# Mutations in a nanobody modelled against an HPt domain protein

The starting design is a nanobody that sets all three of its complementarity-determining regions (CDRs) against a helical face of the target, an HPt domain-containing protein from Pseudomonadota. All structures and binding outcomes described here are computed, and none is measured.

Target sequence: MTHPVLDPRLGVECTYGDPVTWREALDLLYDLLPEYADNLSAALKAGDTVRMHSVAHGLSGASSYCGTVAVHASAKQLEALCLYENASALGEAVNTVLHNIGRLMHLRQSGLPAADGDPIY

Starting design: EVQLLESGGGEVQPGGSLRLSCAASGFLFDSLFSSWYRQAPGKQREWVSTIGLAGRTDYAESVKGRFTISRDNAKNTLYLQMSSLRAEDTAVYYCAKAFNYPDSDDEGGVDYWGQGTLVTVKP

Co-folded model of the target and the binder:
């Protein structure tokens, strides 16, 4: 069972039915994705769970209104794992977030759907 | 599909320099982490360098200060500028792409490999 990379109708719903606000939020997220990816990778390499939690928390917030379901869900899962000190799962959780960031970045080059478009998996 | 093709290898004297290139085709060169690995004759393949999506760079201790990784997203090309080359740098050099940041000899996270380009540093 996979989450959509992008669900435009969900994103518009989360921005109170305003596709302009949705697109602005999505564009801002896209600008931030490279730094989120690099910071998560650096935190994993350093074993820095506090930083990992901080980055995951920020990504979860930044992706919460965009319809970027896969990124948002994996960021929230990572955030939760950081709090419970589940070190054996942290590497896999970071890798899942990084994979989903890559899928979302790939989608921009393929062409973003309209605000009333179907979910993209 | 992602395809990676290295070039720029050759013979060089100790202390010399080479620049390796990796041409990428397929999707989203700039959305995957890019790295270089190398394999000396009779040895396991080892990690050399990685460049992050926002431009952060990391290097194996053995090459730090001598090698520089860079990329040109407009050309979908990854580079490795090698200087102060030593006999121990002799290896086949591989371009690698991954969804997960490569930072160790563990190759399990690499998603795409090139065919390699040979660098020979004379003793």
């Amino acid at each position: 069972m996979t989450h959509p990379v992008l669900d435009p109708r969900l994103g518009v719903e989360c921005t109170y039915g305003d596709p302009v606000t949705w697109r602005e939020a999505l564009d801002l997220l896209y600008d931030l994705l490279p730094e989120y990816a690099d910071n998560l990778s650096a935190a994993l390499k350093a074993g820095d769970t506090v930083r990992m939690h901080s980055v995951a928390h920020g990504l979860s917030g930044a992706s919460s209104y965009c319809g970027t379901v896969a990124v948002h869900a994996s960021a929230k899962q990572l955030e939760a794992l950081c709090l419970y000190e589940n070190a054996s799962a942290l590497g896999e959780a970071v890798n899942t977030v990084l994979h989903n960031i890559g899928r979302l970045m790939h989608l921009r080059q393929s062409g973003l759907p309209a605000a009333d478009g179907d979910p993209i998996y | 599909e992602v395809q990676l093709l290295e070039s720029g290898g050759g013979e060089v004297q100790p202390g010399g320099s080479l620049r390796l290139s990796c041409a990428a085709s397929g999707f989203l060169f700039d959305s995957l982490f890019s790295s270089w690995y190398r394999q000396a004759p009779g040895k396991q393949r080892e990690w050399v360098s990685t460049i992050g999506l926002a431009g952060r760079t990391d290097y194996a201790e053995s090459v730090k200060g001598r090698f520089t990784i860079s990329r040109d997203n407009a050309k979908n090309t990854l580079y490795l500028q090698m200087s102060s080359l030593r006999a121990e740098d002799t290896a086949v050099y591989y371009c690698a792409k991954a969804f997960n940041y490569p930072d160790s000899d563990d190759e399990g996270g690499v998603d795409y490999w090139g065919q390699g380009t040979l660098v020979t540093v004379k003793p």

Numbering runs sequentially along each chain and follows no antibody scheme. Residues belong to the binder unless marked as the target's.

In CDR1, Phe27, Leu28, Ser31 and Phe33 rest on target His106, Gln109, Met105 and Leu98, respectively. In CDR2, Leu53, Ala54 and Gly55 make backbone hydrogen bonds to target Asp38, Arg56 lies against the same aspartate, and Asp58 pairs with target Lys45. In CDR3, Phe99 covers target His99 and Gly102, Asn100 meets target Asn95, and Tyr101 meets target Ser41.

Each mutant is compared with its parent, the best design up to that point.

## 1. Ala54 to Ser

Ala54 nestles against target Pro34, Glu35 and Asp38. For its mutation to Ser, the model expects binding to fall, and the parent is kept. The mutant has no reliable pose. The added hydroxyl may crowd this site or lose water without finding a partner.

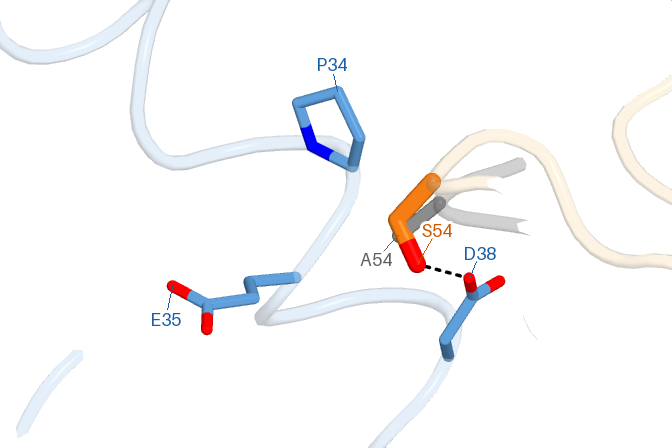
Ala54 to Ser beside target Pro34, Glu35 and Asp38, with the old side chain gray, the new one orange and target residues blue. These views use one predicted model apiece and draw its polar contacts as dashes; the text goes by what most predictions agree on, which may be fewer bonds.

## 2. Leu28 to Met, Gly52 to Tyr, Phe99 to Met

Leu28 touches target Gln109, Gly52 grazes target Asp38, and Phe99 covers target His99 and Gly102. With these mutations, predicted binding drops sharply, and the parent stays. The model cannot place the mutant with confidence. A tyrosine might crowd CDR2, and methionine lacks the flat ring of Phe99, but the effects cannot be separated.

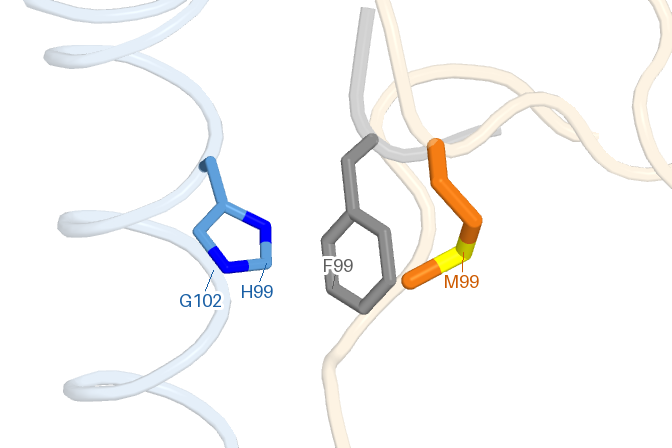
Phe99 to Met beside target His99 and Gly102.

## 3. Leu28 to Tyr

Leu28 lies against target Gln109. Between the parent and the Tyr28 mutant, neither is predicted to bind clearly better, so Leu28 stays. Tyrosine keeps the same partner, while Asp58 gains packing against target Lys45. Position 28 seems to accept a ring without profiting from it.

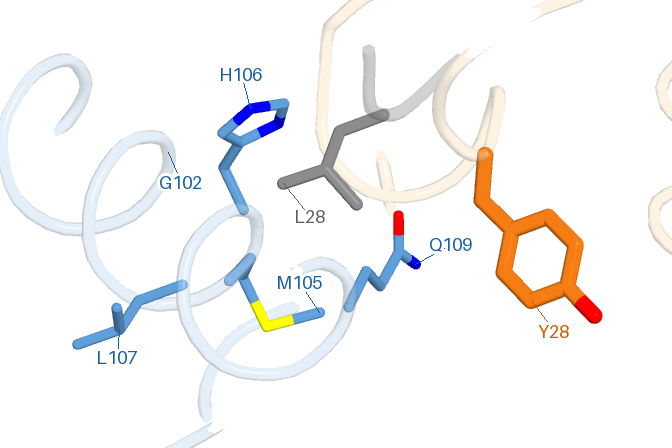
Leu28 to Tyr near target Met105, His106 and Gln109.

## 4. Asp58 to Glu

Asp58 forms a salt bridge with target Lys45. For Glu at this position, the model expects weaker binding, and Asp58 is retained. No dependable pose emerges. Since the charge is unchanged, the longer, more flexible side chain may be less suited to meeting the lysine.

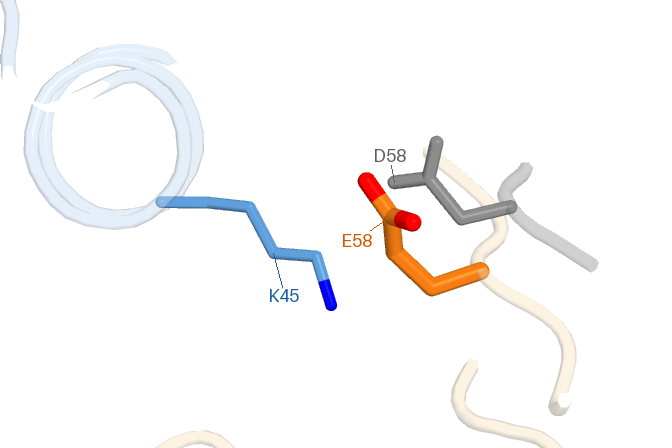
Asp58 to Glu beside target Lys45.

## 5. Arg56 to Asn, Phe99 to Tyr, Asn100 to Val

Arg56 contacts target Asp38 and Ala42, Phe99 contacts target His99 and Gly102, and Asn100 contacts target Asn95. When all three are mutated, predicted binding goes up, and this mutant becomes the parent.

Asn56 gives up target Ala42 but hydrogen-bonds to target Asp38. Tyr99 keeps the old ring's contacts and also reaches target Arg103, while Val100 stays on target Asn95. The new hydrogen bond and the tyrosine's longer reach are both plausible contributors, though no mutation is tested alone.

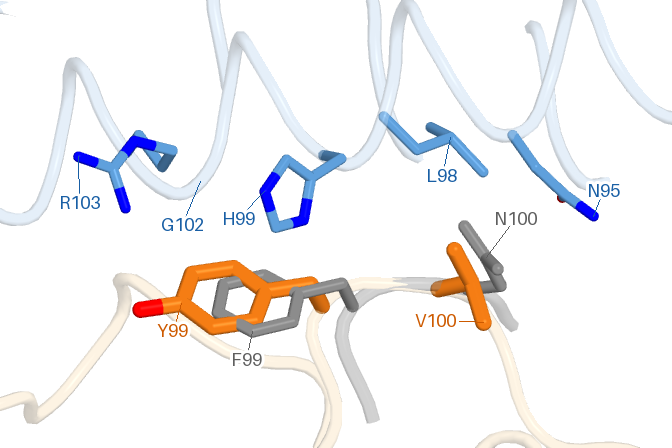
Phe99 to Tyr and Asn100 to Val with target Asn95, Leu98, His99, Gly102 and Arg103.

## 6. Ala54 to Ser

In the new parent, Ala54 still sits against target Pro34, Glu35 and Asp38. Of the parent and the Ser54 mutant, the better predicted binder is the parent by far, and it is kept. Serine again leaves the pose uncertain, suggesting a local mismatch that the intervening mutations do not relieve.

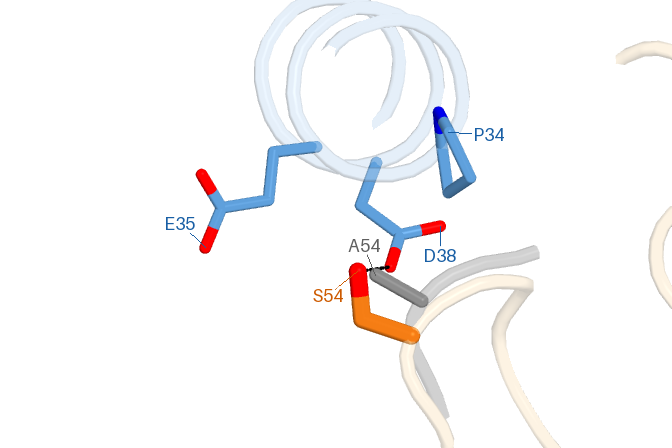
Ala54 to Ser with target Pro34, Glu35 and Asp38.

## 7. Ser31 to Asp

Ser31 touches target Met105 and His106 in this parent. For its mutation to Asp, the model expects binding to rise, and Asp31 is carried forward. The aspartate keeps only target Met105, while neighbouring Leu32 settles onto target Gly102. A small shift in CDR1 or attraction to nearby target Arg108 could contribute, although no salt bridge is seen there.

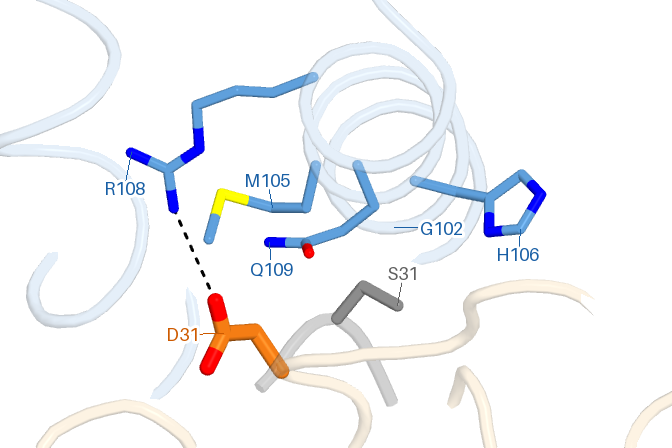
Ser31 to Asp near target Met105, His106 and Arg108.

## 8. Asp30 to Ser, Ala54 to Ser, Tyr99 to Trp

Asp30 has no stable partner, Ala54 adjoins target Pro34, Glu35 and Asp38, and Tyr99 spans target His99, Gly102 and Arg103. With these mutations, modelled binding goes down steeply, and the parent stands. No convincing pose is found. Ser54 is suspect given its earlier results, so little can be concluded about tryptophan.

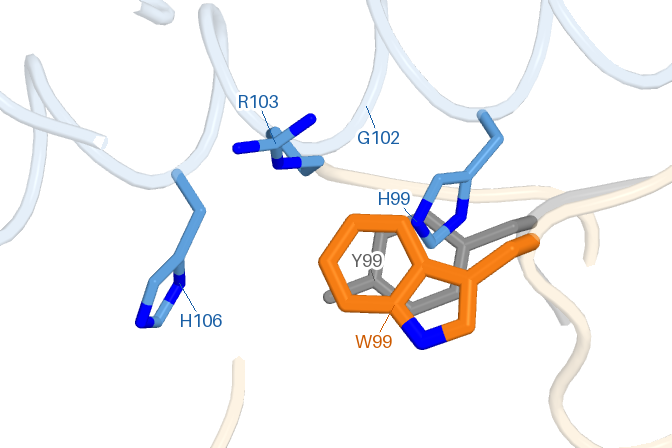
Tyr99 to Trp with target His99, Gly102, Arg103 and His106.

## 9. Asp31 to Leu, Tyr99 to Ile, Asp103 to Glu

Asp31 rests on target Met105, Tyr99 covers target His99, Gly102 and Arg103, and Asp103 brushes target Lys45. Of the two designs, the parent is predicted to bind far better and is retained. The mutant's placement is unresolved. Losing the ring at 99 or the charge at 31 could be responsible, as could the longer acid at 103.

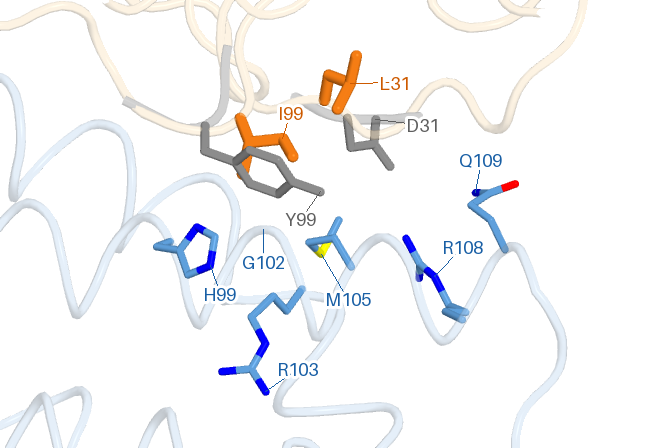
Tyr99 to Ile and Asp31 to Leu near target His99, Gly102, Arg103 and Met105.

## 10. Asp30 to Ser, Gly109 to Asp

Neither Asp30 in CDR1 nor Gly109 in CDR3 touches the target consistently. For this pair of mutations, the model expects stronger binding, and both are carried forward. Ser30 skims target Met105, Asp109 has no lasting contact, and Val100 now also packs against target Leu98. The effect may be indirect, through loop shape, and cannot be assigned to either mutation.

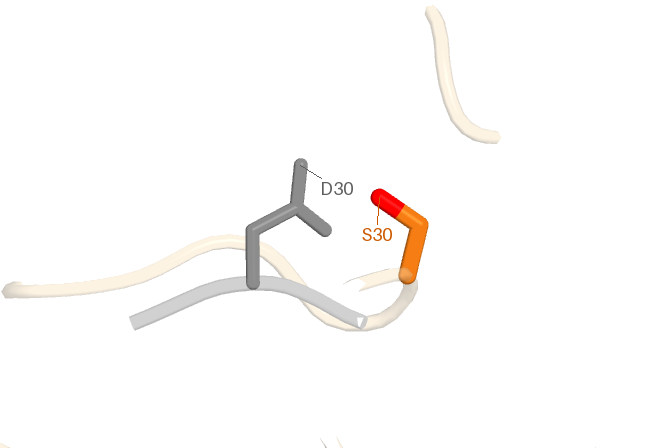
Asp30 to Ser, with the old binder laid onto the new pose and no target residue near enough to draw.

## 11. Leu32 to Asn, Tyr99 to Glu

Leu32 and Tyr99 both contact target Gly102, and the tyrosine also reaches target His99 and Arg103. When both are replaced, predicted binding falls sharply, and the parent is kept.

Asn32 makes no stable contact, and Glu99 trades the ring's packing for a hydrogen bond to target His99. Phe27 loses target His106, and Gly55 loses its backbone bond to target Asp38. Phe33 gains target Ser41, and Asn56 regains a hydrogen bond to target Asp38. These gains apparently cannot offset the lost packing and the disturbed CDR2.

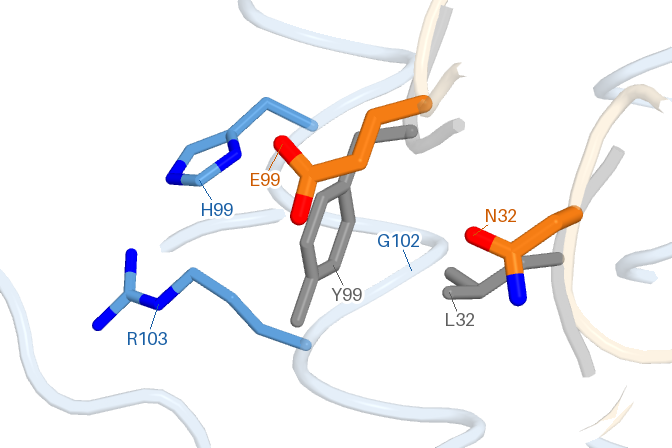
Tyr99 to Glu and Leu32 to Asn with target His99, Gly102 and Arg103.

## 12. Tyr99 to Asp

Tyr99 lies across target His99, Gly102 and Arg103. Between the parent and the Asp99 mutant, the prediction strongly favors the parent, which stays. The mutant cannot be positioned reliably. Although the target arginine might attract an acid, the neighbouring glycine leaves a flat stretch of helix that a ring probably covers much better than a short carboxylate.

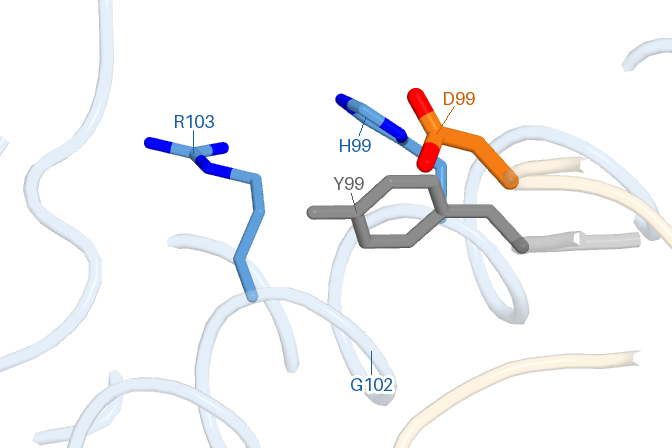
Tyr99 to Asp with target His99, Gly102 and Arg103.

## 13. Ala54 to Tyr

Ala54 contacts target Pro34 and Glu35, with its backbone bonded to target Asp38. For Tyr here, the model expects a large fall in binding, and alanine is retained. No trustworthy pose results. The ring probably cannot fit without lifting CDR2 off the helix.

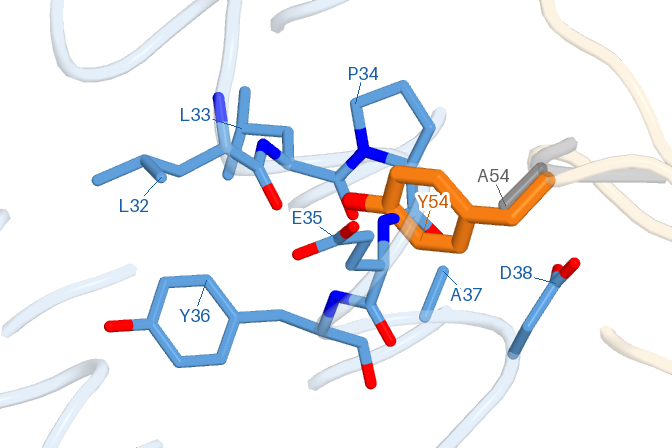
Ala54 to Tyr, with the mutant laid onto the parent's pose near target Pro34, Glu35, Ala37 and Asp38.

## 14. Pro102 to Val

Pro102, in CDR3, has no persistent contact with the target. With Val in its place, predicted binding goes up, and the mutant becomes the parent. Val102 also lacks a stable partner, but Phe33 gains contact with target Ser41. Removing proline's backbone constraint may let the loops seat better, though the contacts alone do not establish this.

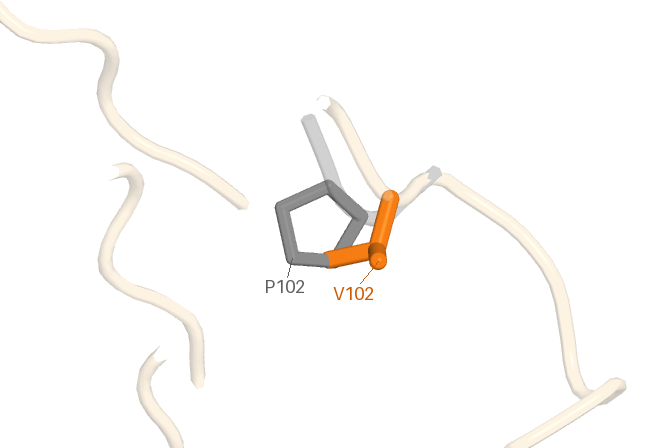
Pro102 to Val, with no target residue near enough to draw.

## 15. Gly26 to Tyr, Gly52 to Lys, Ala54 to Arg

Gly26 in CDR1 lightly touches target His106 and Gln109, Gly52 grazes target Asp38, and Ala54 fits against target Pro34, Glu35 and Asp38. Of the parent and this mutant, the far better predicted binder is the parent, which is kept. The mutant's pose is uncertain. Positive charges could complement the target's acids, but their bulk probably disrupts CDR2, and Tyr26 may also play a part.

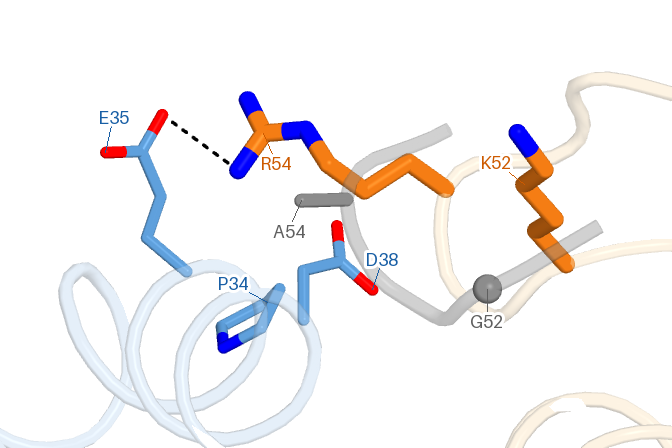
Ala54 to Arg and Gly52 to Lys with target Pro34, Glu35 and Asp38.

## The final design and what the target favors

The best design is mutant 14: EVQLLESGGGEVQPGGSLRLSCAASGFLFSDLFSSWYRQAPGKQREWVSTIGLAGNTDYAESVKGRFTISRDNAKNTLYLQMSSLRAEDTAVYYCAKAYVYVDSDDEGDVDYWGQGTLVTVKP

It carries Asp30 to Ser, Ser31 to Asp, Arg56 to Asn, Phe99 to Tyr, Asn100 to Val, Pro102 to Val and Gly109 to Asp. It is predicted to bind far better than the starting design, with a confidently modelled interface.

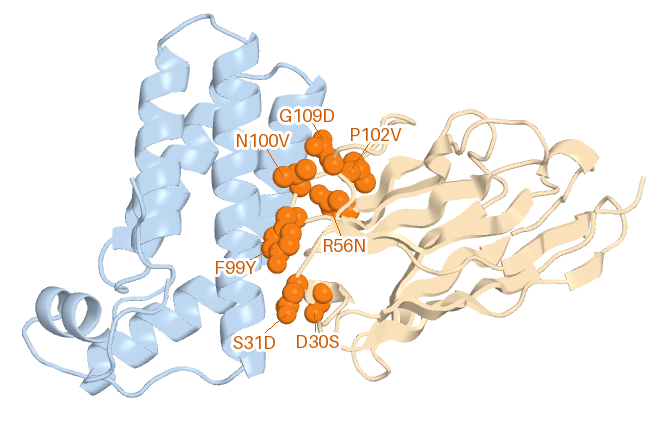
The final complex, with the target pale blue, the binder pale orange and side chains that differ from the start as orange spheres.

The predictions favor a compact CDR2 whose backbone at 53 to 56 hydrogen-bonds to target Asp38, with a small, nonpolar alanine at 54. They also favor an aromatic ring at 99, here tyrosine, over target His99, Gly102 and Arg103. Phe27, Phe33, Leu53, Val100 and Tyr101 supply the surrounding hydrophobic packing, while Asp58 and Asp103 form salt bridges with target Lys45. Aspartate is preferred to serine at 31, and valine to proline at 102, even without direct contact there.

The predictions argue against a hydroxyl or a bulky side chain at 54, an acid at 99 and a longer acid at 58. Large residues at 52, aliphatic residues or tryptophan at 99, and asparagine at 32 also warrant caution, although they appear only alongside other mutations.